# Design review: a minibinder for excinuclease ABC subunit A

The target was excinuclease ABC subunit A from Erwiniaceae, represented by a sequence that may cover only one domain. The site combined an exposed stretch of strand with neighbouring loops and helical segments, presenting both hydrophobic and charged side chains.

Target sequence: MKWILITLLLASGLTTVSAQPDQDIEKELSTATLFSMGFNGFIAKEMPQQLIYGKALKDNNSVKIFESVMESATATPEGKAWAACGLWQKKEIDKIKVRKEYNNLPVTLLTGDILRQESLEKVIENIRLHGCKLRRSE

The starting design was a 67-residue minibinder that faced the site with its first helix and first strand.

Starting sequence: SNYLTPKVKIPLAKAAAMLKPGESWTVFIQDENGEIAAKIVVDKDGTVRVYEWRGDRFVLIKEEKLN

Predicted structure:
Amino acid sequence: MKWILITLLLASGLTTVSAQPDQDIEKELSTATLFSMGFNGFIAKEMPQQLIYGKALKDNNSVKIFESVMESATATPEGKAWAACGLWQKKEIDKIKVRKEYNNLPVTLLTGDILRQESLEKVIENIRLHGCKLRRSE
Amino acid sequence: SNYLTPKVKIPLAKAAAMLKPGESWTVFIQDENGEIAAKIVVDKDGTVRVYEWRGDRFVLIKEEKLN
């Protein structure tokens, strides 16, 4: 009994350990409340959501993380915008999903110092057509 | 209108934590017609001031301390 539980915990632990850094990054990205694009000047500090995006880009499972966020039923529209941006940067444009319901999902978008709402469909379309260069130095 | 929705407040609070002493951050709110409807000024201490555009000037309409 105890040996079987230890074996199950090790298997669960391996699955948890191998997925936990990715699950933390995926969860943080999926809860983003702001999508930021474009030049924001030299003195602008990286916003927290940009830092999480940078970690996701560097992750060994980056494409899988972005695909998972795109397909998530609970990810925010902003999280999906970040994921579409990530897939573009990884040259996986074919994996950027477009769904009809995205037309009704507002993205809170910061471009420079301008905050506005835009539909997720339009944000994704712009990324697929023009790319996702969020900052010149990055 | 309510410019300080939960979706907006969270990133503003995080941005305030990144400011240097004496700094503030100004962000402009653009409406669906592409026109500036408001601006939000965030201070390092977490004080947020919302100004609404009235055609010729910005008018302070709300002041709130973010947690």
């Amino acid at each position: 009994m105890k040996w079987i539980l230890i074996t199950l915990l090790l298997a669960s632990g391996l699955t948890t350990v191998s997925a936990q850094p990715d699950q933390d990054i995926e969860k943080e990205l999926s809860t983003a409340t702001l999508f930021s694009m474009g030049f924001n000047g030299f003195i602008a500090k990286e916003m927290p959501q940009q830092l999480i995006y940078g970690k996701a880009l560097k992750d060994n499972n980056s494409v899988k993380i972005f695909e998972s966020v795109m397909e998530s039923a609970t990810a925010t529209p902003e999280g999906k915008a970040w994921a579409a941006c990530g897939l573009w940067q990884k040259k996986e444009i074919d994996k950027i999903k477009v769904r009809k319901e995205y037309n009704n999902l507002p993205v809170t978008l910061l471009t420079g110092d301008i905050l506005r709402q835009e539909s997720l469909e339009k944000v994704i379309e712009n990324i697929r057509l023009h790319g996702c260069k969020l900052r010149r130095s990055e | 209108s309510n410019y300080l929705t939960p979706k907006v407040k969270i990133p503003l609070a995080k941005a305030a934590a990144m400011l240097k002493p004496g700094e503030s951050w100004t962000v402009f709110i653009q409406d669906e017609n592409g026109e500036i409807a408001a601006k939000i000024v965030v201070d390092k201490d977490g004080t947020v001031r919302v100004y609404e555009w009235r055609g010729d000037r910005f008018v302070l309409i709300k002041e709130e301390k973010l947690n």

Every structure and outcome here was computed by structure prediction, and binding was never measured. Each variant was made from, and compared with, the best design at that point, called the template.

## The strand pairing and its surroundings

The first variant, p.Val27Thr + p.Phe28His, altered the binder's strand. Val27 had rested against target Leu115, while Phe28 had touched target Asp113 and Ile114 and formed backbone hydrogen bonds with Asp113 and Leu115. Predicted affinity decreased, and the starting design remained the template. The binder could not be placed reliably, so there were no new contacts to interpret. Making adjacent hydrophobic positions more polar may have been costly, but the effects of the two replacements could not be separated.

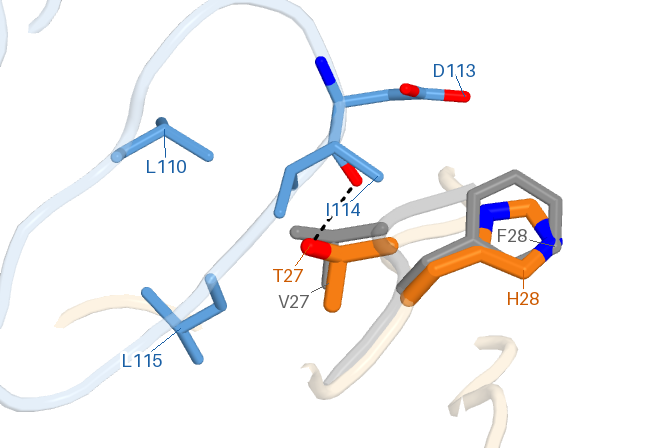
Close-up of p.Val27Thr + p.Phe28His near target Asp113, Ile114 and Leu115, with old side chains in gray, new ones in orange and target residues in blue. Throughout, dashed lines are the polar contacts of just the one model drawn; the description keeps to bonds found in a majority of the models.

In p.Lys14Gln + p.Ile29Val, the outgoing lysine had lain against target Pro48 and the isoleucine against target Leu115. Predicted affinity increased, and this variant became the template. Gln14 kept the Pro48 contact and added a hydrogen bond to target Gln49, whereas the shorter Val29 only grazed Leu115. The new bond was the likelier source of the gain, although neither replacement was tried alone.

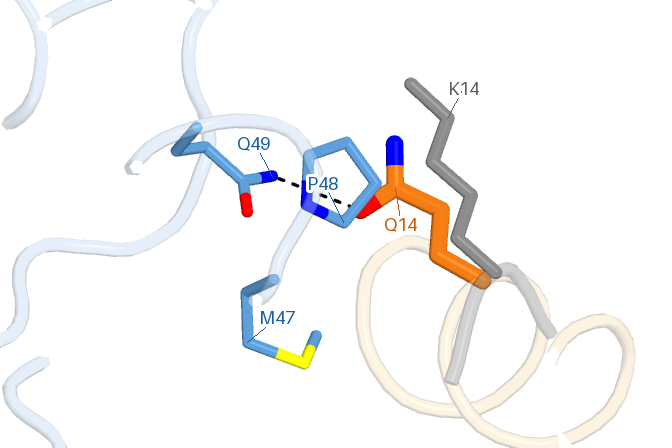
The p.Lys14Gln replacement beside target Met47, Pro48 and Gln49.

The pair p.Trp25Gln + p.Val27Ile replaced a tryptophan that had contacted target Phe42 and Leu110 and a valine that had contacted target Asp113 and Leu115. Predicted affinity was essentially unchanged, so the template was kept. Gln25 stayed against Phe42 and hydrogen-bonded to target Asn40, while Ile27 retained Leu115. A new polar contact may have offset the loss of aromatic surface.

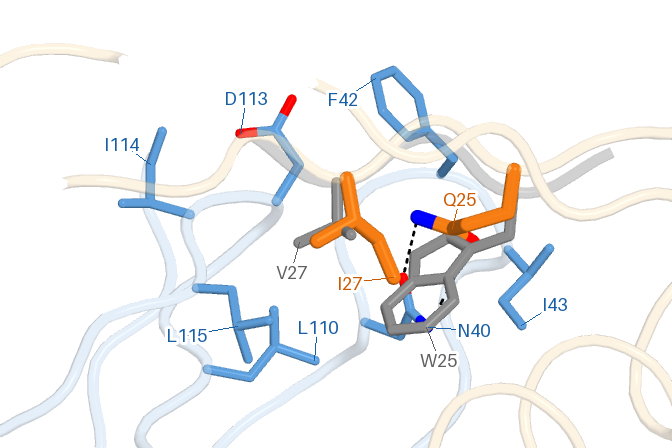
View of p.Trp25Gln + p.Val27Ile with target Asn40, Phe42, Leu110, Asp113 and Leu115.

## The helix and its polar neighbours

The replacement p.Lys7Asp reversed the charge of a helix residue that had formed a salt bridge with target Glu78 and a hydrogen bond to the backbone of target Pro106. Predicted affinity decreased sharply, and the variant was set aside. Asp7 touched target Thr33 but placed a negative charge close to Glu78. Exchanging attraction for repulsion, and losing a side-chain hydrogen-bond donor as well, probably explained the size of the drop.

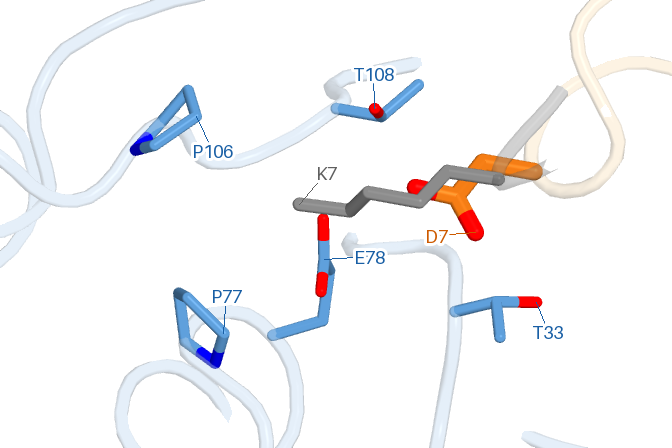
The p.Lys7Asp replacement among target Thr33, Glu78 and Pro106.

Next came p.Gln14Arg + p.Phe28Gly. Gln14 had engaged target Pro48 and Gln49, and the Phe28 ring had leaned on target Asp113. The result was a decrease in predicted affinity, leaving the template as it was. Arg14 lay against target Met47 and Pro48 without bonding to Gln49. Gly28 preserved the backbone pairing but had no side chain to offer Asp113. Either loss could have mattered, and a new hydrogen bond from binder Trp25 to Asp113 evidently did not compensate.

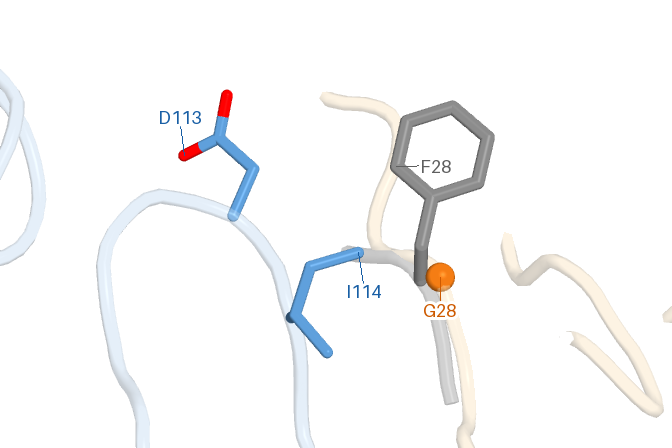
The p.Phe28Gly replacement opposite target Asp113 and Ile114.

With p.Gln14Leu, only the glutamine that had touched target Pro48 and bonded to Gln49 was changed. Predicted affinity decreased, and Gln14 was retained. Leucine still reached Pro48, but its hydrocarbon side chain could not form a hydrogen bond. This single replacement supported the inference that the bond to Gln49 contributed something that contact with the proline could not supply.

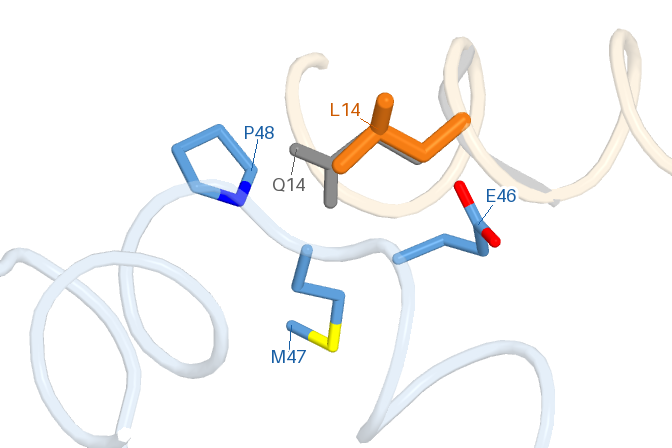
View of p.Gln14Leu near target Glu46, Met47 and Pro48, with the old binder superimposed on the new pose.

## Side chains along the strand

The variant p.Phe28Tyr added a hydroxyl to the ring beside target Asp113, at a position whose backbone paired with target Asp113 and Leu115. An increase in predicted affinity made it the new template. Tyr28 showed the same contacts as phenylalanine, so these did not explain the gain. A more polar ring edge may simply have suited the surroundings of an acidic residue.

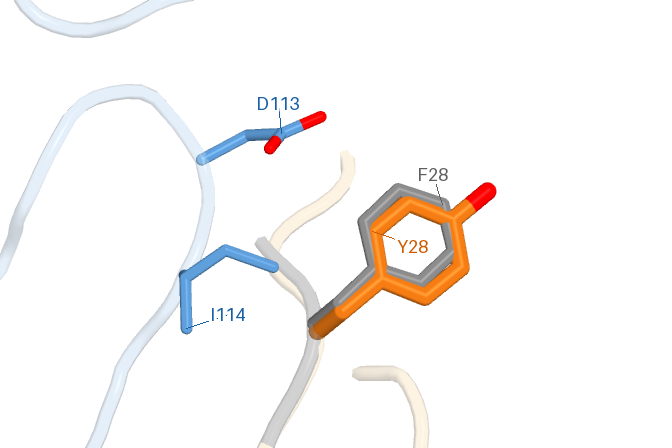
The p.Phe28Tyr replacement next to target Asp113 and Ile114.

In p.Tyr28Arg + p.Val29Leu, the tyrosine had rested on target Asp113 and the valine had lightly brushed target Leu115. Predicted affinity decreased substantially, and neither replacement was kept. Arg28 held the backbone pairing, formed a salt bridge with Asp113 and touched target Ile114, while Leu29 and binder Ile10 met Leu115. Binder Glu23 also gained a salt bridge with target Lys45. However, binder Lys7 lost target Glu78 and Pro106, and binder Val8 lost Leu115. These losses along the helix apparently outweighed the new interactions.

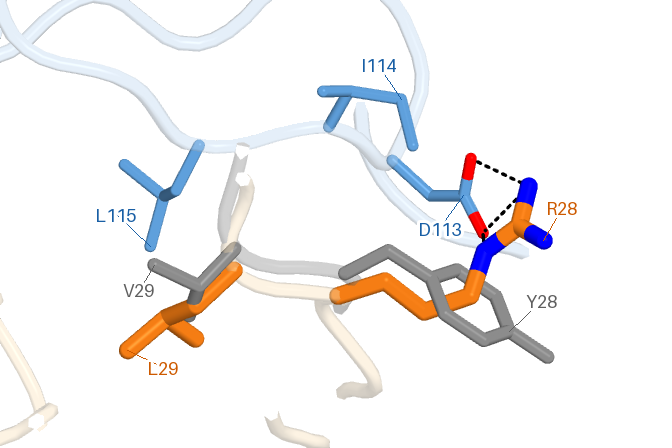
View of p.Tyr28Arg + p.Val29Leu along target Asp113, Ile114 and Leu115.

The replacement p.Trp25Gln was then made alone, removing a ring that in this template touched target Asn40, Phe42, Ile43 and Leu110. Predicted affinity held about level, and the template kept its tryptophan. Gln25 contacted Phe42 and hydrogen-bonded to the Ile43 backbone. Binder Ala15 and Val27 also reached Phe42, though Val27 left target Asp113. The large ring therefore seemed dispensable when other contacts formed around this loop.

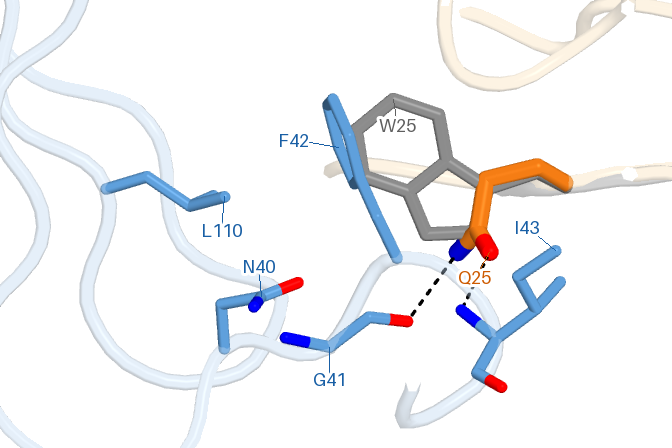
The p.Trp25Gln replacement beside target Asn40, Phe42, Ile43 and Leu110.

The variant p.Gln14Phe + p.Gln30Ile exchanged two glutamines for hydrophobic residues. Gln14 had contacted target Pro48 and Gln49, while Gln30 had lain along target Ile114 and Arg116, its backbone bonded to Leu115. A large decrease in predicted affinity followed, and the template stood. Phe14 kept Pro48 without the Gln49 bond, and Ile30 kept Ile114 and the backbone bond without Arg116. Binder Met18 also lost target Ile43, and Val27 lost target Asp113. The missing Gln49 and Arg116 contacts may both have contributed.

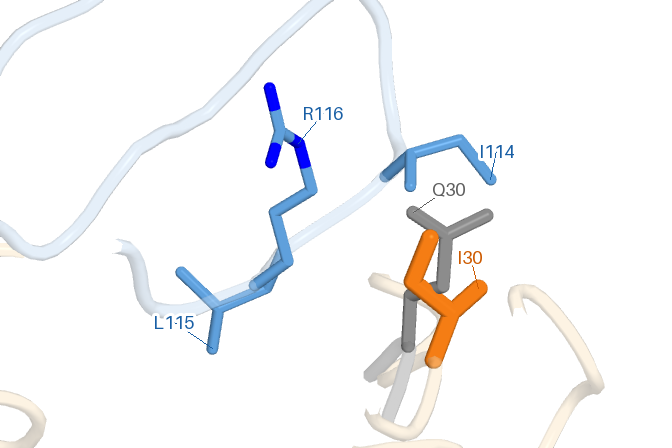
The p.Gln30Ile replacement against target Ile114, Leu115 and Arg116.

For p.Pro11Val + p.Gln30Leu, the outgoing proline had touched target Leu34, and the glutamine had spanned target Ile114 and Arg116. There was no appreciable change in predicted affinity, and the pair was not adopted. Val11 and Leu30 reproduced the earlier contacts, including the backbone bond to target Leu115. This suggested that reach mattered more than an amide at position 30, although opposing effects of the two replacements could not be excluded.

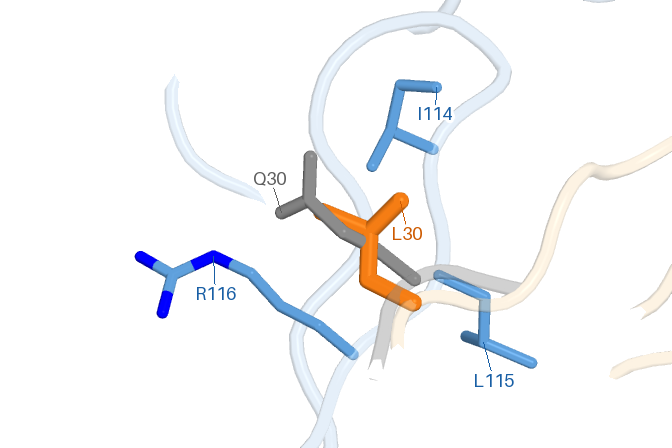
The p.Gln30Leu replacement alongside target Ile114, Leu115 and Arg116.

## The surface shared by helix, loop and strand

The pair p.Leu19Tyr + p.Val27Trp put aromatic rings where the binder's loop had touched target Ile43 and its strand had touched target Asp113 and Leu115. Predicted affinity decreased, so the template was retained. Trp27 kept the valine's partners, but Tyr19 found no stable contact and the binder shifted. Binder Lys9, Gln14 and Met18 picked up target Gln117, Thr33 and Leu34, respectively, while Lys7 lost target Glu78 and Pro106 and Val8 lost Leu115. The added bulk plausibly displaced the helix.

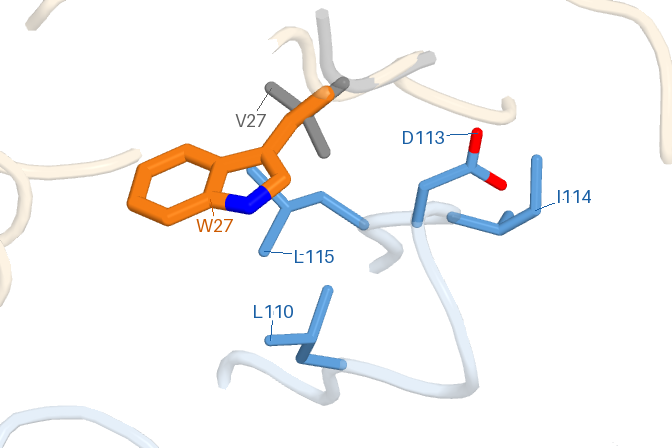
View of p.Val27Trp with target Leu110, Asp113, Ile114 and Leu115.

In p.Ala15Tyr + p.Leu19Asp, the alanine had sat at the edge of contact with target Ile43 and Met47, and the leucine had rested on Ile43. Predicted affinity decreased steeply, and both replacements were dropped. Tyr15 only skimmed target Leu34 and Leu115, and Asp19 met target Lys45. The binder moved, bringing its Val29 onto Leu115 but again separating Lys7 from Glu78 and Pro106, and Val8 from Leu115. Crowding at position 15 or lost hydrophobic contact at position 19 could have caused the shift.

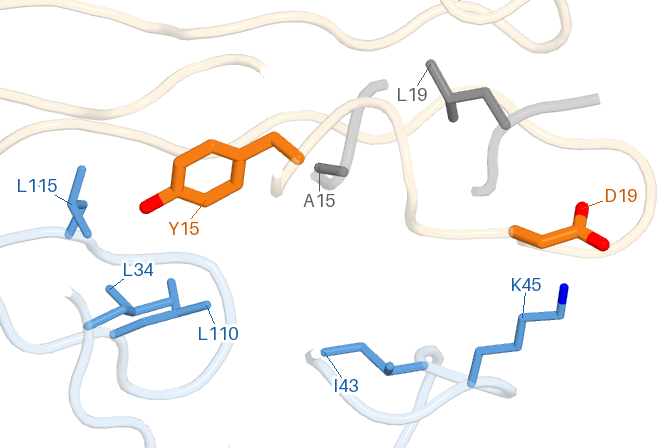
View of p.Ala15Tyr + p.Leu19Asp among target Leu34, Ile43, Lys45 and Leu115.

The single replacement p.Trp25Arg changed the residue lying against target Asn40, Phe42, Ile43 and Leu110. Predicted affinity increased, and Arg25 entered the template. It kept Phe42 and Ile43, binder Ala15 settled against those same residues, and binder Met18 gained a backbone hydrogen bond to target Lys45. No salt bridge appeared, so the benefit may have come from a long, flexible side chain letting the helix sit closer to the target loop.

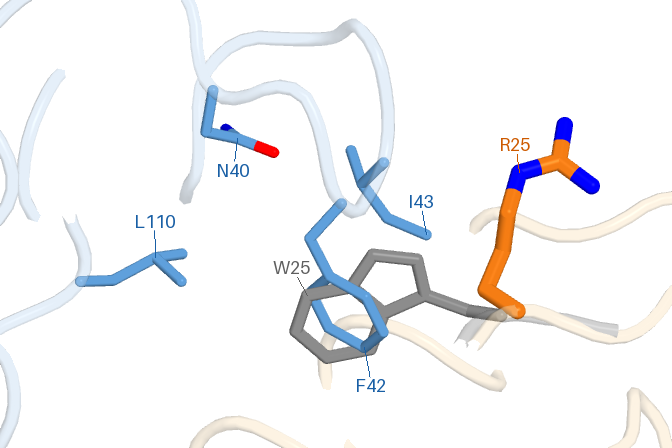
The p.Trp25Arg replacement near target Asn40, Phe42, Ile43 and Leu110.

The variant p.Lys7Tyr + p.Thr26Met replaced a lysine bonded to target Thr33, Glu78 and Pro106, and a threonine in marginal contact with target Phe42 and Asp113. The decrease in predicted affinity was large, and the template stayed. No reliable binding arrangement emerged. Loss of the Glu78 salt bridge was a plausible cause, consistent with p.Lys7Asp, but a contribution from Met26 remained possible.

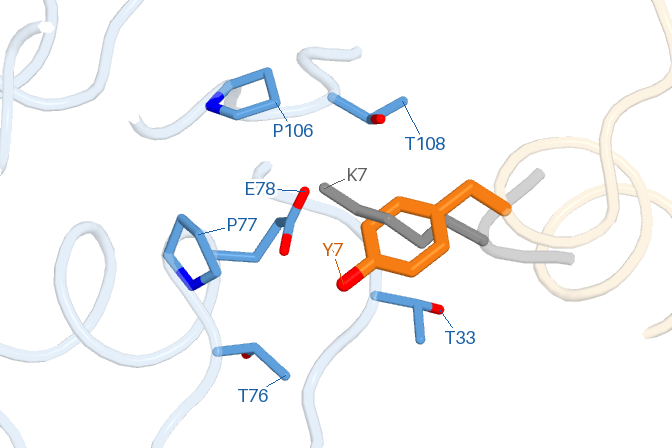
The p.Lys7Tyr replacement with target Thr33, Glu78 and Pro106.

With p.Val27Ile, a single carbon was added to a side chain nestled against target Phe42, Asp113 and Leu115. Predicted affinity decreased greatly, and valine was kept. Ile27 touched target Leu110 and Leu115 but not Phe42. Binder Val42 also lost target Phe42, and Met18 lost its bond to target Lys45. The same replacement had been tolerated alongside Gln25, suggesting that the arrangement around Arg25 left less room at position 27.

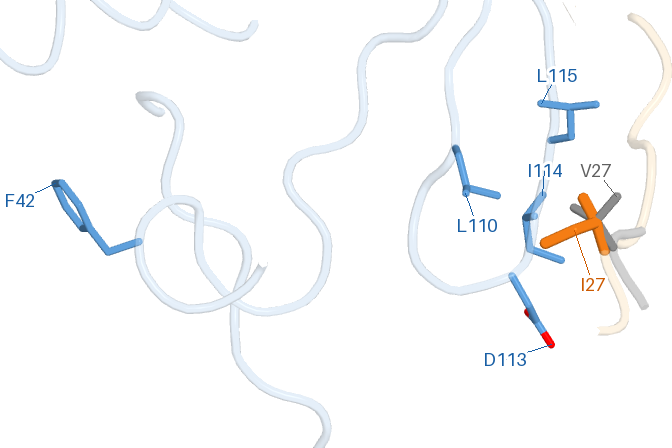
View of p.Val27Ile among target Phe42, Leu110, Asp113 and Leu115.

In p.Pro11Phe + p.Val29Ile, the proline had contacted target Leu34 and the valine had scarcely reached target Leu115. Predicted affinity increased, and both replacements were carried forward. Phe11 extended across target Leu34, Phe42, Met47, Leu110 and Leu115, while Ile29, the starting residue, regained Leu115. Binder Lys7 lay against target Thr33 and Glu78 but lost Pro106, and Ala15 and Val27 lost target Ile43 and Asp113, respectively. Covering the hydrophobic patch with a ring probably helped, although its effect was not separated from that of Ile29.

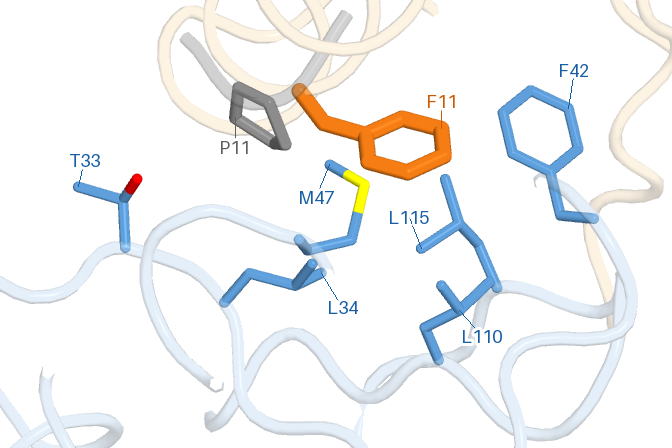
The p.Pro11Phe replacement with target Leu34, Phe42, Met47, Leu110 and Leu115.

## The interface as a whole

That last variant was the best overall, with a predicted affinity far above that of the starting design and a confidently modelled interface. Its net difference from the start was p.Pro11Phe + p.Lys14Gln + p.Trp25Arg + p.Phe28Tyr.

Final sequence: SNYLTPKVKIFLAQAAAMLKPGESRTVYIQDENGEIAAKIVVDKDGTVRVYEWRGDRFVLIKEEKLN

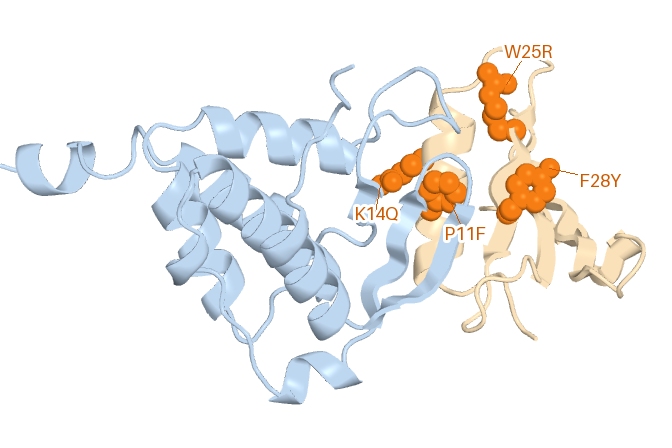
The whole final complex, with the target in pale blue, the binder in pale orange and side chains that differ from the start as orange spheres.

On the binder's helix, the predictions favored a hydrophobic centre flanked by specific polar contacts. Lys7 supplied a positive charge for target Glu78, and Gln14 a hydrogen bond for target Gln49. Between them, Val8 met target Leu115 and the aromatic Phe11 covered the patch around target Leu34 and Phe42. Farther along, a small Ala15 fitted against Phe42, and Met18 lay along target Ile43, Lys45 and Met47.

On the strand, they favored backbone pairing from positions 28 and 30 to target Asp113 and Leu115, with tyrosine at 28 and a side chain at 30 able to reach target Arg116. Arginine was preferred at 25 beside target Phe42, with a compact valine at 27 and a beta-branched hydrophobic residue at 29 facing Leu115.

The predictions disfavored an acid at position 7, loss of the hydrogen bond at 14, and extra bulk at 27 once Arg25 was present. Paired replacements also argued, less directly, against enlarging Ala15, replacing Leu19, or putting histidine, glycine or arginine at 28. New contacts elsewhere never rescued predicted affinity in a variant that pulled binder Lys7 and Val8 away from target Glu78 and Leu115.